# Shaping a nanobody against a Paenibacillaceae transposase

The starting design is a 121-residue nanobody lying across a mostly helical patch of a Paenibacillaceae transposase. All structures and binding outcomes here are computed, not measured.

Target sequence: MYIQYTMDQLYLPMDLEDDIPPHHLVRVVNDAVNRLDDKIFAAAYPGGGRDSYHPKMLTKVIIYAYTQRIYSSRQIAKAVRENVMFMWIAGRQRPDFRTLNRFRSERIKDVLETIFTGVLQFLAKARALLRRWH

Starting nanobody: QVQLQESGGGLVQPGGSLRLSCAASGRTISTDFASWFRQAPGKEREFVAVALGGGGRTFYADSVQGRFTVSRDDAKNTVYLQMNSLKPEDTAVYYCAIIRFPSGYLPDLYWGQGTQVTVSA

A model of the two together, with the target as the first chain:
Amino acid sequence: MYIQYTMDQLYLPMDLEDDIPPHHLVRVVNDAVNRLDDKIFAAAYPGGGRDSYHPKMLTKVIIYAYTQRIYSSRQIAKAVRENVMFMWIAGRQRPDFRTLNRFRSERIKDVLETIFTGVLQFLAKARALLRRWH
Amino acid sequence: QVQLQESGGGLVQPGGSLRLSCAASGRTISTDFASWFRQAPGKEREFVAVALGGGGRTFYADSVQGRFTVSRDDAKNTVYLQMNSLKPEDTAVYYCAIIRFPSGYLPDLYWGQGTQVTVSA
């Protein structure tokens, strides 16, 4: 006997949280970026009143993409539309590749090293990972 | 599982250079992050540099930007750290670290034994 399933859309997935395993890397990246001082992102604010994505969210998307070996803005833009982990960390926002390129090259360029360093330092210290010393 | 062996550490004068090597065996590391950390006496282990997997870019801690260069030779399964313009503050044990991101789970970290770098004033 097989578990039943349906291809019909029964409801809109309004809370992606239920589809994200509690120990998934995407949650670790979200936590790591949230621990960064918000002042790091001050240079990323364009100062305009235009529809700008939150720089912390864009940073989370980019950092998570790098852990998945996804580096091009076009592939990242595809991932936020098709991958539940990216959809979750992006808060369902769908930045296009031009937005991602501009953010990396103009807004966050000078602090991206600091951000990535902080995330990697956090990952190195995570108690869920075995640390071998010899 | 992967075994990591660092080499190339030593004693050097301020302004000098060293090149660290990290040879990996047991598994191909070409798709993993290949990184260097360091730990000075009485301090926590800190990030130095990383070369992302699959032909990705490199990232550096602010304290070493412009002076250190991480590289990898995937054909030799080996990671390098070229350290130029060394300062006494760079004195530490340097660790090679391989970071693997398995699908759907927390990353695996593999550490080498470390190599001592001493920059004497």

Residues are numbered sequentially along each chain, not by an antibody scheme, and every substitution is in the nanobody.

The binder's Phe33 in CDR1 and Val50, Leu52 and Phe59 in CDR2 cover a hydrophobic surface formed by the target's Tyr66, Phe116 and Leu120. From CDR3, Phe101 reaches the target's Leu25, Thr67 and Leu123, while framework residues Phe37 and Phe47 rest against the helix running from Thr117 to Ala124.

## 1. Positions 31, 33, 99 and 105

Can threonine 31 to asparagine, phenylalanine 33 to histidine, isoleucine 99 to phenylalanine and tyrosine 105 to histidine out-bind the starting design? In the prediction they can, and this becomes the best design so far.

His33 trades phenylalanine's broad hydrophobic contact for a hydrogen bond to the backbone of the target's Tyr66. Asn31 hydrogen-bonds to the target's Arg69, as Thr31 did through its backbone. Phe99 settles against the target's Leu120, which isoleucine only grazed, and position 105 stays peripheral. Added polar bonding and better filling may both help.

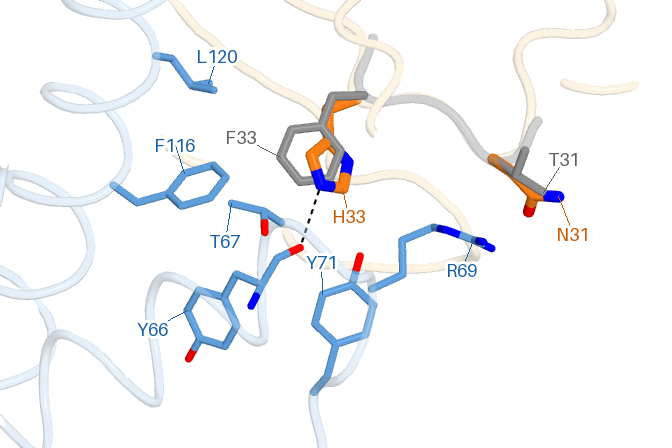
Phenylalanine 33 to histidine and threonine 31 to asparagine near the target's Tyr66, Thr67 and Arg69, with old side chains gray, new ones orange and target residues blue. Throughout, dashed lines are the polar contacts of just the one model drawn; the text follows the consensus of the predictions, so the two can differ.

## 2. Positions 57 and 109

Do arginine 57 to phenylalanine and leucine 109 to glutamate make the association less stable? No, it is predicted to become more stable, and both are carried forward.

In CDR2, Arg57 sat near the target's Lys109, positive beside positive, whereas Phe57 lies against the target's Tyr66 and Tyr71. In CDR3, Leu109 touched the target's Ala124 and Arg127; Glu109 touches Leu123 and Arg127, placing an acid beside a base. Either improvement in charge matching could explain the gain.

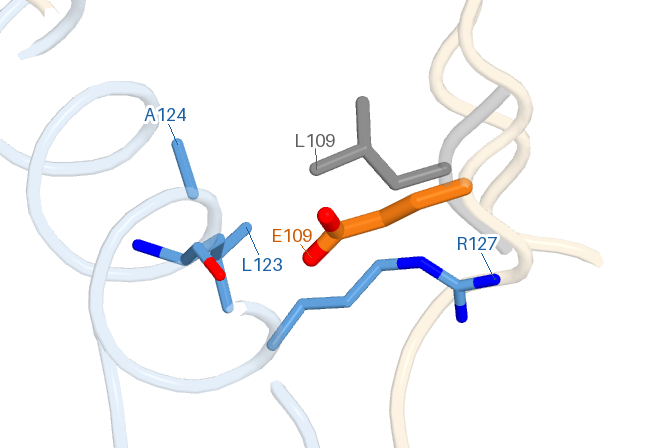
Leucine 109 to glutamate beside the target's Leu123, Ala124 and Arg127.

## 3. Positions 106 and 107

Which binds more strongly, the best design so far or one with leucine 106 to asparagine and proline 107 to arginine? The existing design is predicted to win by a wide margin.

Leu106 leaned on the target's His23, and Pro107 on its Leu123. The variant has no dependable modelled position, so its contacts are unknown. Polar replacements may give up hydrophobic contact, and losing proline may loosen CDR3.

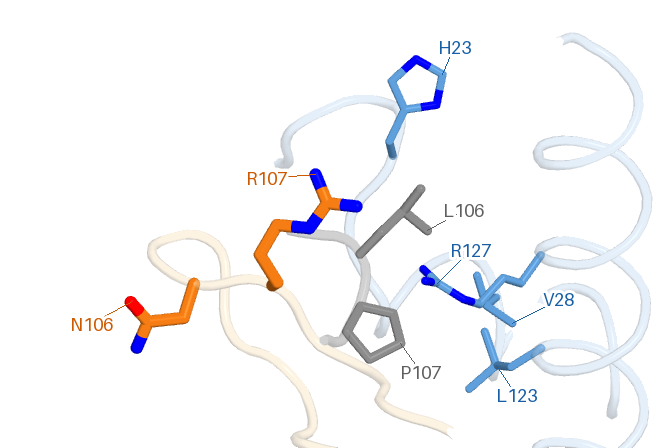
Proline 107 to arginine and leucine 106 to asparagine, overlaid on the earlier pose near the target's His23, Val28 and Leu123.

## 4. Positions 33, 53, 57 and 105

Could histidine 33 to phenylalanine, glycine 53 to proline, phenylalanine 57 to arginine and histidine 105 to tyrosine weaken the interaction? Yes, it is expected to weaken sharply, and the variant cannot be placed reliably.

Apart from the proline, these restore starting residues. Phenylalanine cannot make His33's hydrogen bond, now modelled to the backbone of the target's Thr67, and arginine may revive the charge repulsion. Proline could also disturb Gly53's backbone hydrogen bond to the target's Tyr71.

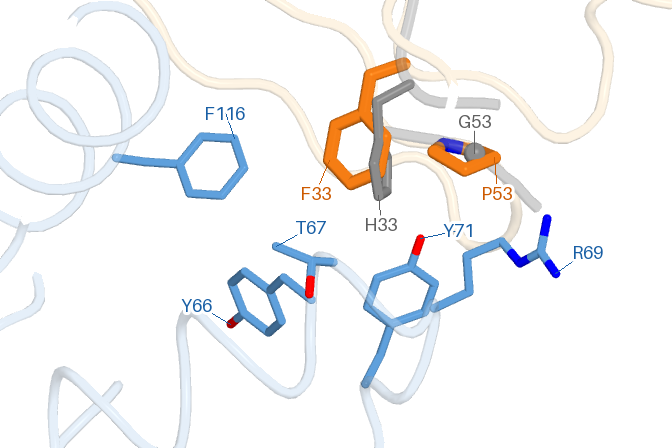
Histidine 33 to phenylalanine and glycine 53 to proline near the target's Thr67, Tyr71 and Phe116.

## 5. Positions 52 and 59

What do leucine 52 to isoleucine and phenylalanine 59 to leucine do to binding? Predicted binding becomes much weaker, with no convincing arrangement of the complex.

Both CDR2 residues press against the target's Tyr66 and Phe116, with Leu52 also reaching Tyr71, and Phe59 reaching Glu113 and Thr117. The replacements remain hydrophobic, so shape probably matters: isoleucine branches nearer the backbone, and leucine lacks a flat ring.

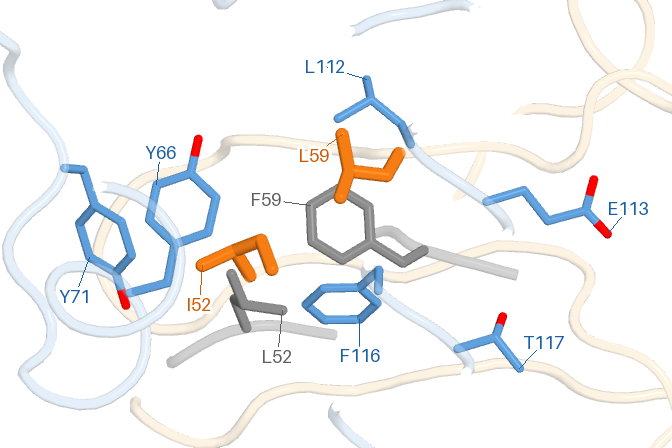
Phenylalanine 59 to leucine and leucine 52 to isoleucine beside the target's Tyr66, Tyr71 and Phe116.

## 6. Positions 57 and 104

Are phenylalanine 57 to isoleucine and glycine 104 to leucine a gain, a loss or a wash? They are a predicted gain, giving a new best design so far.

Ile57 keeps the contacts with the target's Tyr66 and Tyr71, so a ring seems unnecessary there. Leu104 gives up glycine's backbone hydrogen bond to the target's His24 and finds no lasting partner. Elsewhere, the binder's His33 picks up the target's Phe116, and Phe101 gains a backbone hydrogen bond to Gln68, though Asn31 loses a hydrogen bond to Arg69. The substituted residues' own contacts do not explain the improvement.

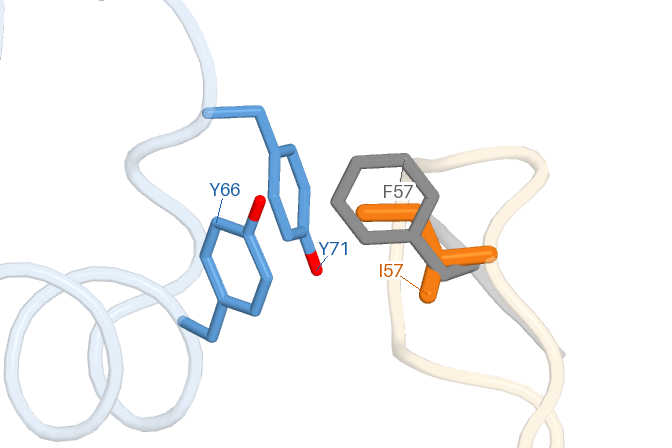
Phenylalanine 57 to isoleucine against the target's Tyr66 and Tyr71.

## 7. Positions 31 and 33

Can asparagine 31 to threonine with histidine 33 to tyrosine out-bind the best design so far? No, it is predicted to fall far short, and its placement is uncertain.

Asn31 holds the target's Arg69 through a backbone hydrogen bond, as threonine originally did. That makes tyrosine the likelier problem: it is longer than histidine and may not fit against the target's Thr67 and Phe116.

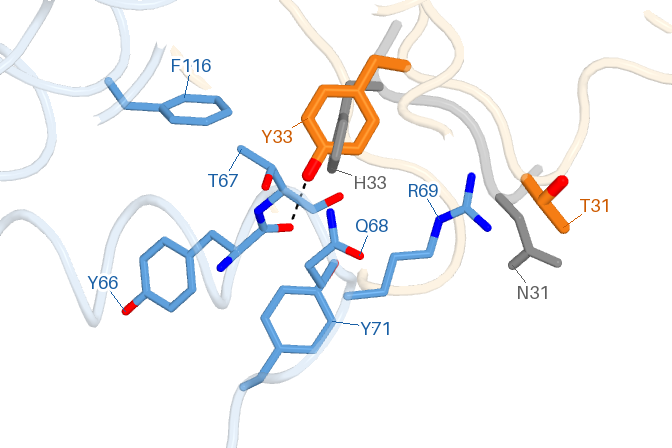
Histidine 33 to tyrosine and asparagine 31 to threonine near the target's Thr67, Arg69 and Phe116.

## 8. Positions 33 and 59

Do histidine 33 to glycine and phenylalanine 59 to tyrosine destabilize the association? Yes, the computed complex is far less stable and has no well-defined geometry.

Glycine removes the side chain that bonded to the target's Thr67 and touched Phe116. Tyrosine adds a hydroxyl to a ring already surrounded by the target's Tyr66, Glu113, Phe116 and Thr117. A cavity, crowding or both could be responsible.

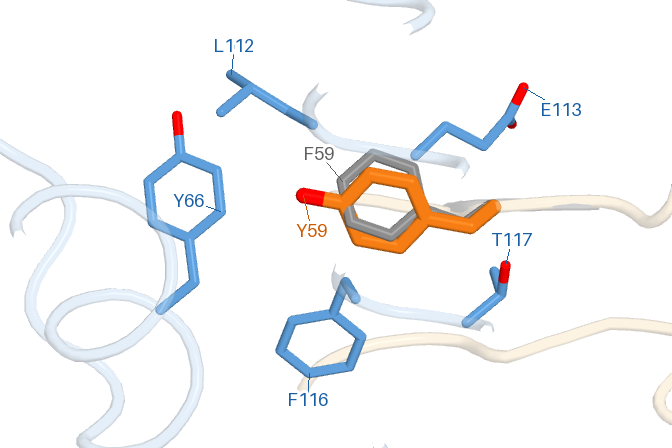
Phenylalanine 59 to tyrosine, overlaid on the earlier pose near the target's Tyr66, Glu113 and Phe116.

## 9. Positions 50, 59, 103 and 109

How does a design with valine 50 to glutamate, phenylalanine 59 to histidine, serine 103 to methionine and glutamate 109 to phenylalanine rank against the best design so far? It is predicted to bind far more weakly, with no trustworthy pose.

Glutamate would bury a charge where Val50 meets the target's Phe116 and Leu120, and histidine makes position 59 smaller and more polar. Phenylalanine cannot keep the salt bridge Glu109 now forms with the target's Arg127. Methionine might also shift Ser103's backbone hydrogen bond to the target's His24.

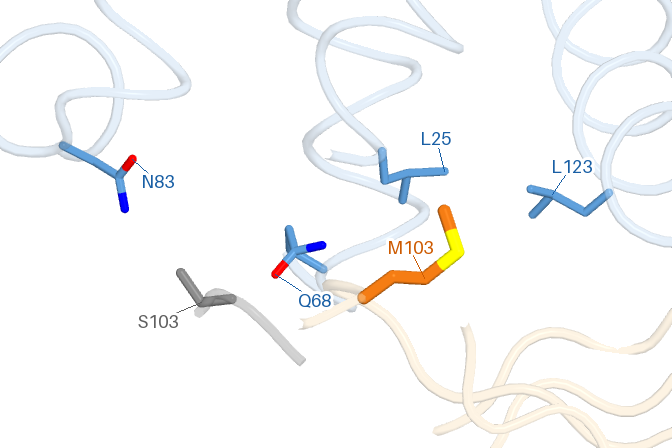
Serine 103 to methionine, overlaid on the earlier pose near the target's Leu25, Gln68 and Leu123.

## 10. Positions 53 and 55

Might glycine 53 to aspartate and glycine 55 to isoleucine weaken the interaction? Yes, the predicted loss is large, and the binder finds no clear footing.

Gly53 bonds to the target's Tyr71 through its backbone, while Gly55 just brushes that residue. Glycine allows backbone angles that other residues resist, so side chains here may distort the CDR2 turn.

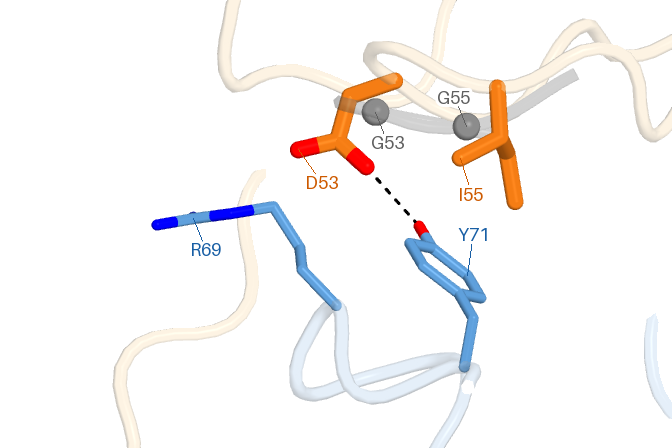
Glycine 53 to aspartate and glycine 55 to isoleucine near the target's Arg69 and Tyr71.

## 11. Positions 53, 57, 58 and 101

What follows from glycine 53 to tyrosine, isoleucine 57 to phenylalanine, threonine 58 to tyrosine and phenylalanine 101 to threonine? Binding is expected to become much weaker, and the pose is unresolved.

Phe57 was accommodated earlier, and Thr58 only skims the target's Lys109 and Glu113. Suspicion therefore falls on losing Gly53, or on shrinking Phe101, whose ring spans the target's Leu25, Thr67, Leu120 and Leu123.

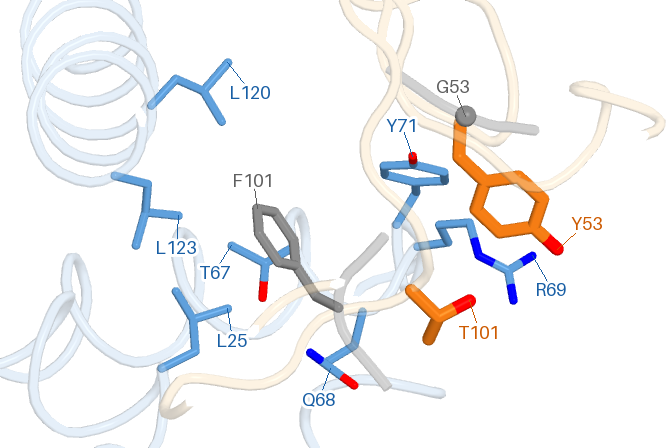
Phenylalanine 101 to threonine and glycine 53 to tyrosine, overlaid on the earlier pose near the target's Leu25, Tyr71 and Leu123.

## 12. Positions 33 and 109

Do histidine 33 to tyrosine and glutamate 109 to leucine help, hurt or change nothing? They bring a large predicted loss, leaving the binder's position in doubt.

Tyrosine may again fit poorly beside the target's Thr67, while leucine forfeits the salt bridge to its Arg127. Leu109 was compatible with earlier poses, which points tentatively toward position 33.

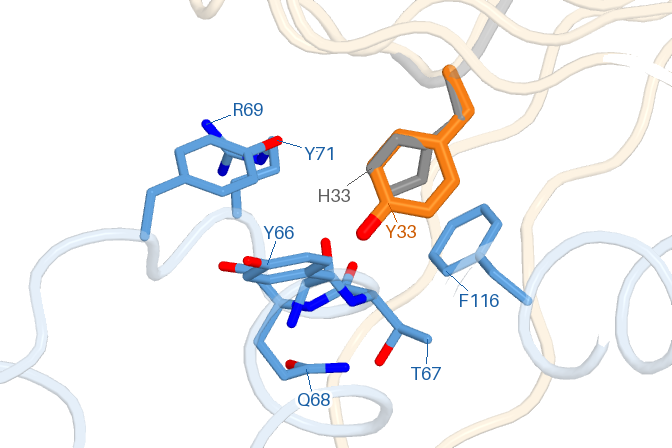
Histidine 33 to tyrosine, overlaid on the earlier pose near the target's Tyr66, Thr67 and Phe116.

## 13. Positions 33 and 53

Can histidine 33 to phenylalanine with glycine 53 to proline beat the best design so far? No, predicted binding drops steeply, and no credible pose emerges.

This pair from design 4 fares badly even without the substitutions at 57 and 105. It threatens the hydrogen bonds to the target's Thr67 and Tyr71. Since the starting design accommodated Phe33, the rigid proline is the stronger suspect.

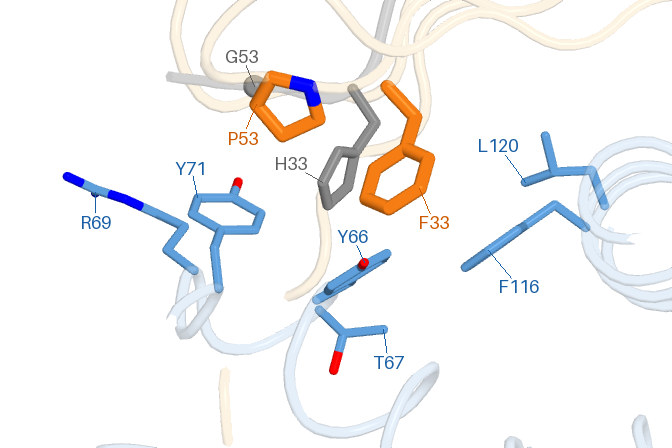
Histidine 33 to phenylalanine and glycine 53 to proline beside the target's Tyr66, Thr67 and Tyr71.

## 14. Positions 50, 54, 99 and 106

Do valine 50 to leucine, glycine 54 to alanine, phenylalanine 99 to leucine and leucine 106 to arginine make the complex less stable? Yes, much less stable by prediction, and its arrangement is unclear.

Val50 and Phe99 both meet the target's Leu120, so enlarging one and shrinking the other may spoil the fit. Gly54 and Leu106 make only glancing contact with the target's Tyr71 and His23, respectively, but could influence loop shape.

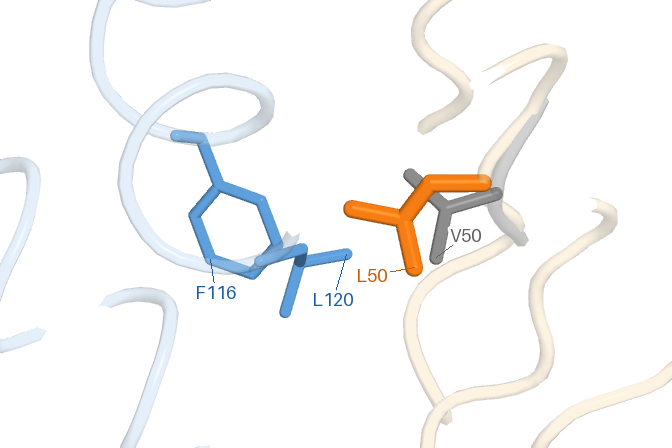
Valine 50 to leucine, overlaid on the earlier pose beside the target's Phe116 and Leu120.

## 15. Positions 55, 57, 58 and 101

Which is stronger, the best design so far or one with glycine 55 to tyrosine, isoleucine 57 to tryptophan, threonine 58 to glutamate and phenylalanine 101 to isoleucine? The existing design is predicted to bind far more strongly, and the variant cannot be positioned with confidence.

The large rings may crowd CDR2 around the target's Tyr71, and glutamate could repel its Glu113. Isoleucine probably cannot match Phe101's reach from the target's Leu25 to Leu123.

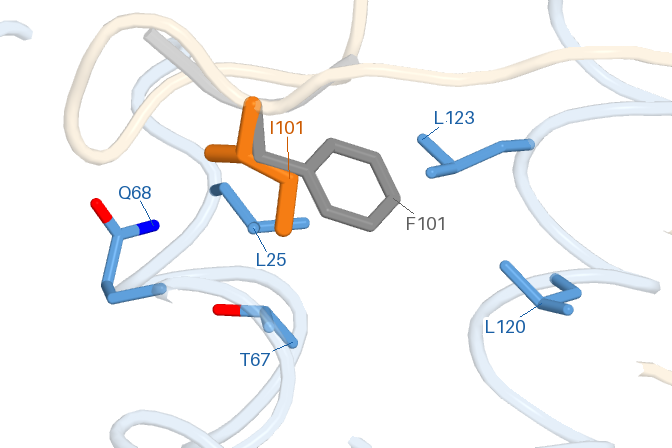
Phenylalanine 101 to isoleucine, overlaid on the earlier pose near the target's Leu25, Leu120 and Leu123.

## What this target wants

Design 6 is the best overall, with a confidently modelled interface and far better predicted binding than the start. It carries Asn31, His33, Ile57, Phe99, Leu104, His105 and Glu109.

Final sequence: QVQLQESGGGLVQPGGSLRLSCAASGRTISNDHASWFRQAPGKEREFVAVALGGGGITFYADSVQGRFTVSRDDAKNTVYLQMNSLKPEDTAVYYCAIFRFPSLHLPDEYWGQGTQVTVSA

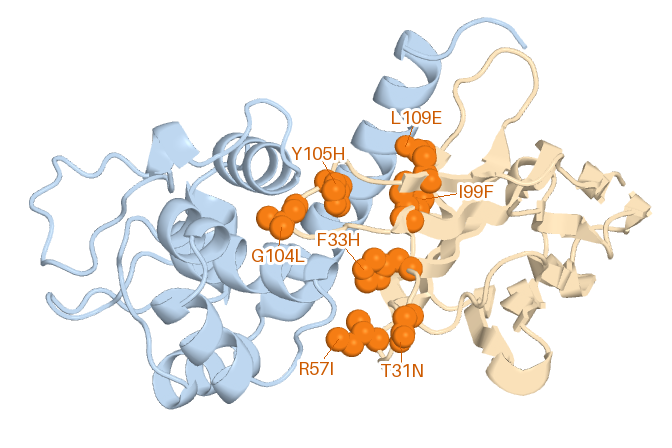
The final complex, with the target pale blue, the binder pale orange and side chains that differ from the start as orange spheres.

The predictions favor closely fitted hydrophobic side chains over the target's Tyr66, Tyr71, Phe116, Leu120 and Leu123: the binder's Val50, Leu52, Ile57, Phe59, Phe99 and Phe101, supported by framework Phe37 and Phe47. Around these, they favor histidine at 33 to bond with the target's Thr67 backbone, glycine at 53 beside its Tyr71, and acids facing its basic residues, with Glu109 meeting Arg127 and framework Glu44 meeting Lys125.

They argue against positive charge at binder position 57, buried charge at 50, replacing the CDR2 glycines or the Leu106–Pro107 pair, and altering the rings at 33, 59 and 101. Because every design combined substitutions, these preferences for individual positions remain inferences.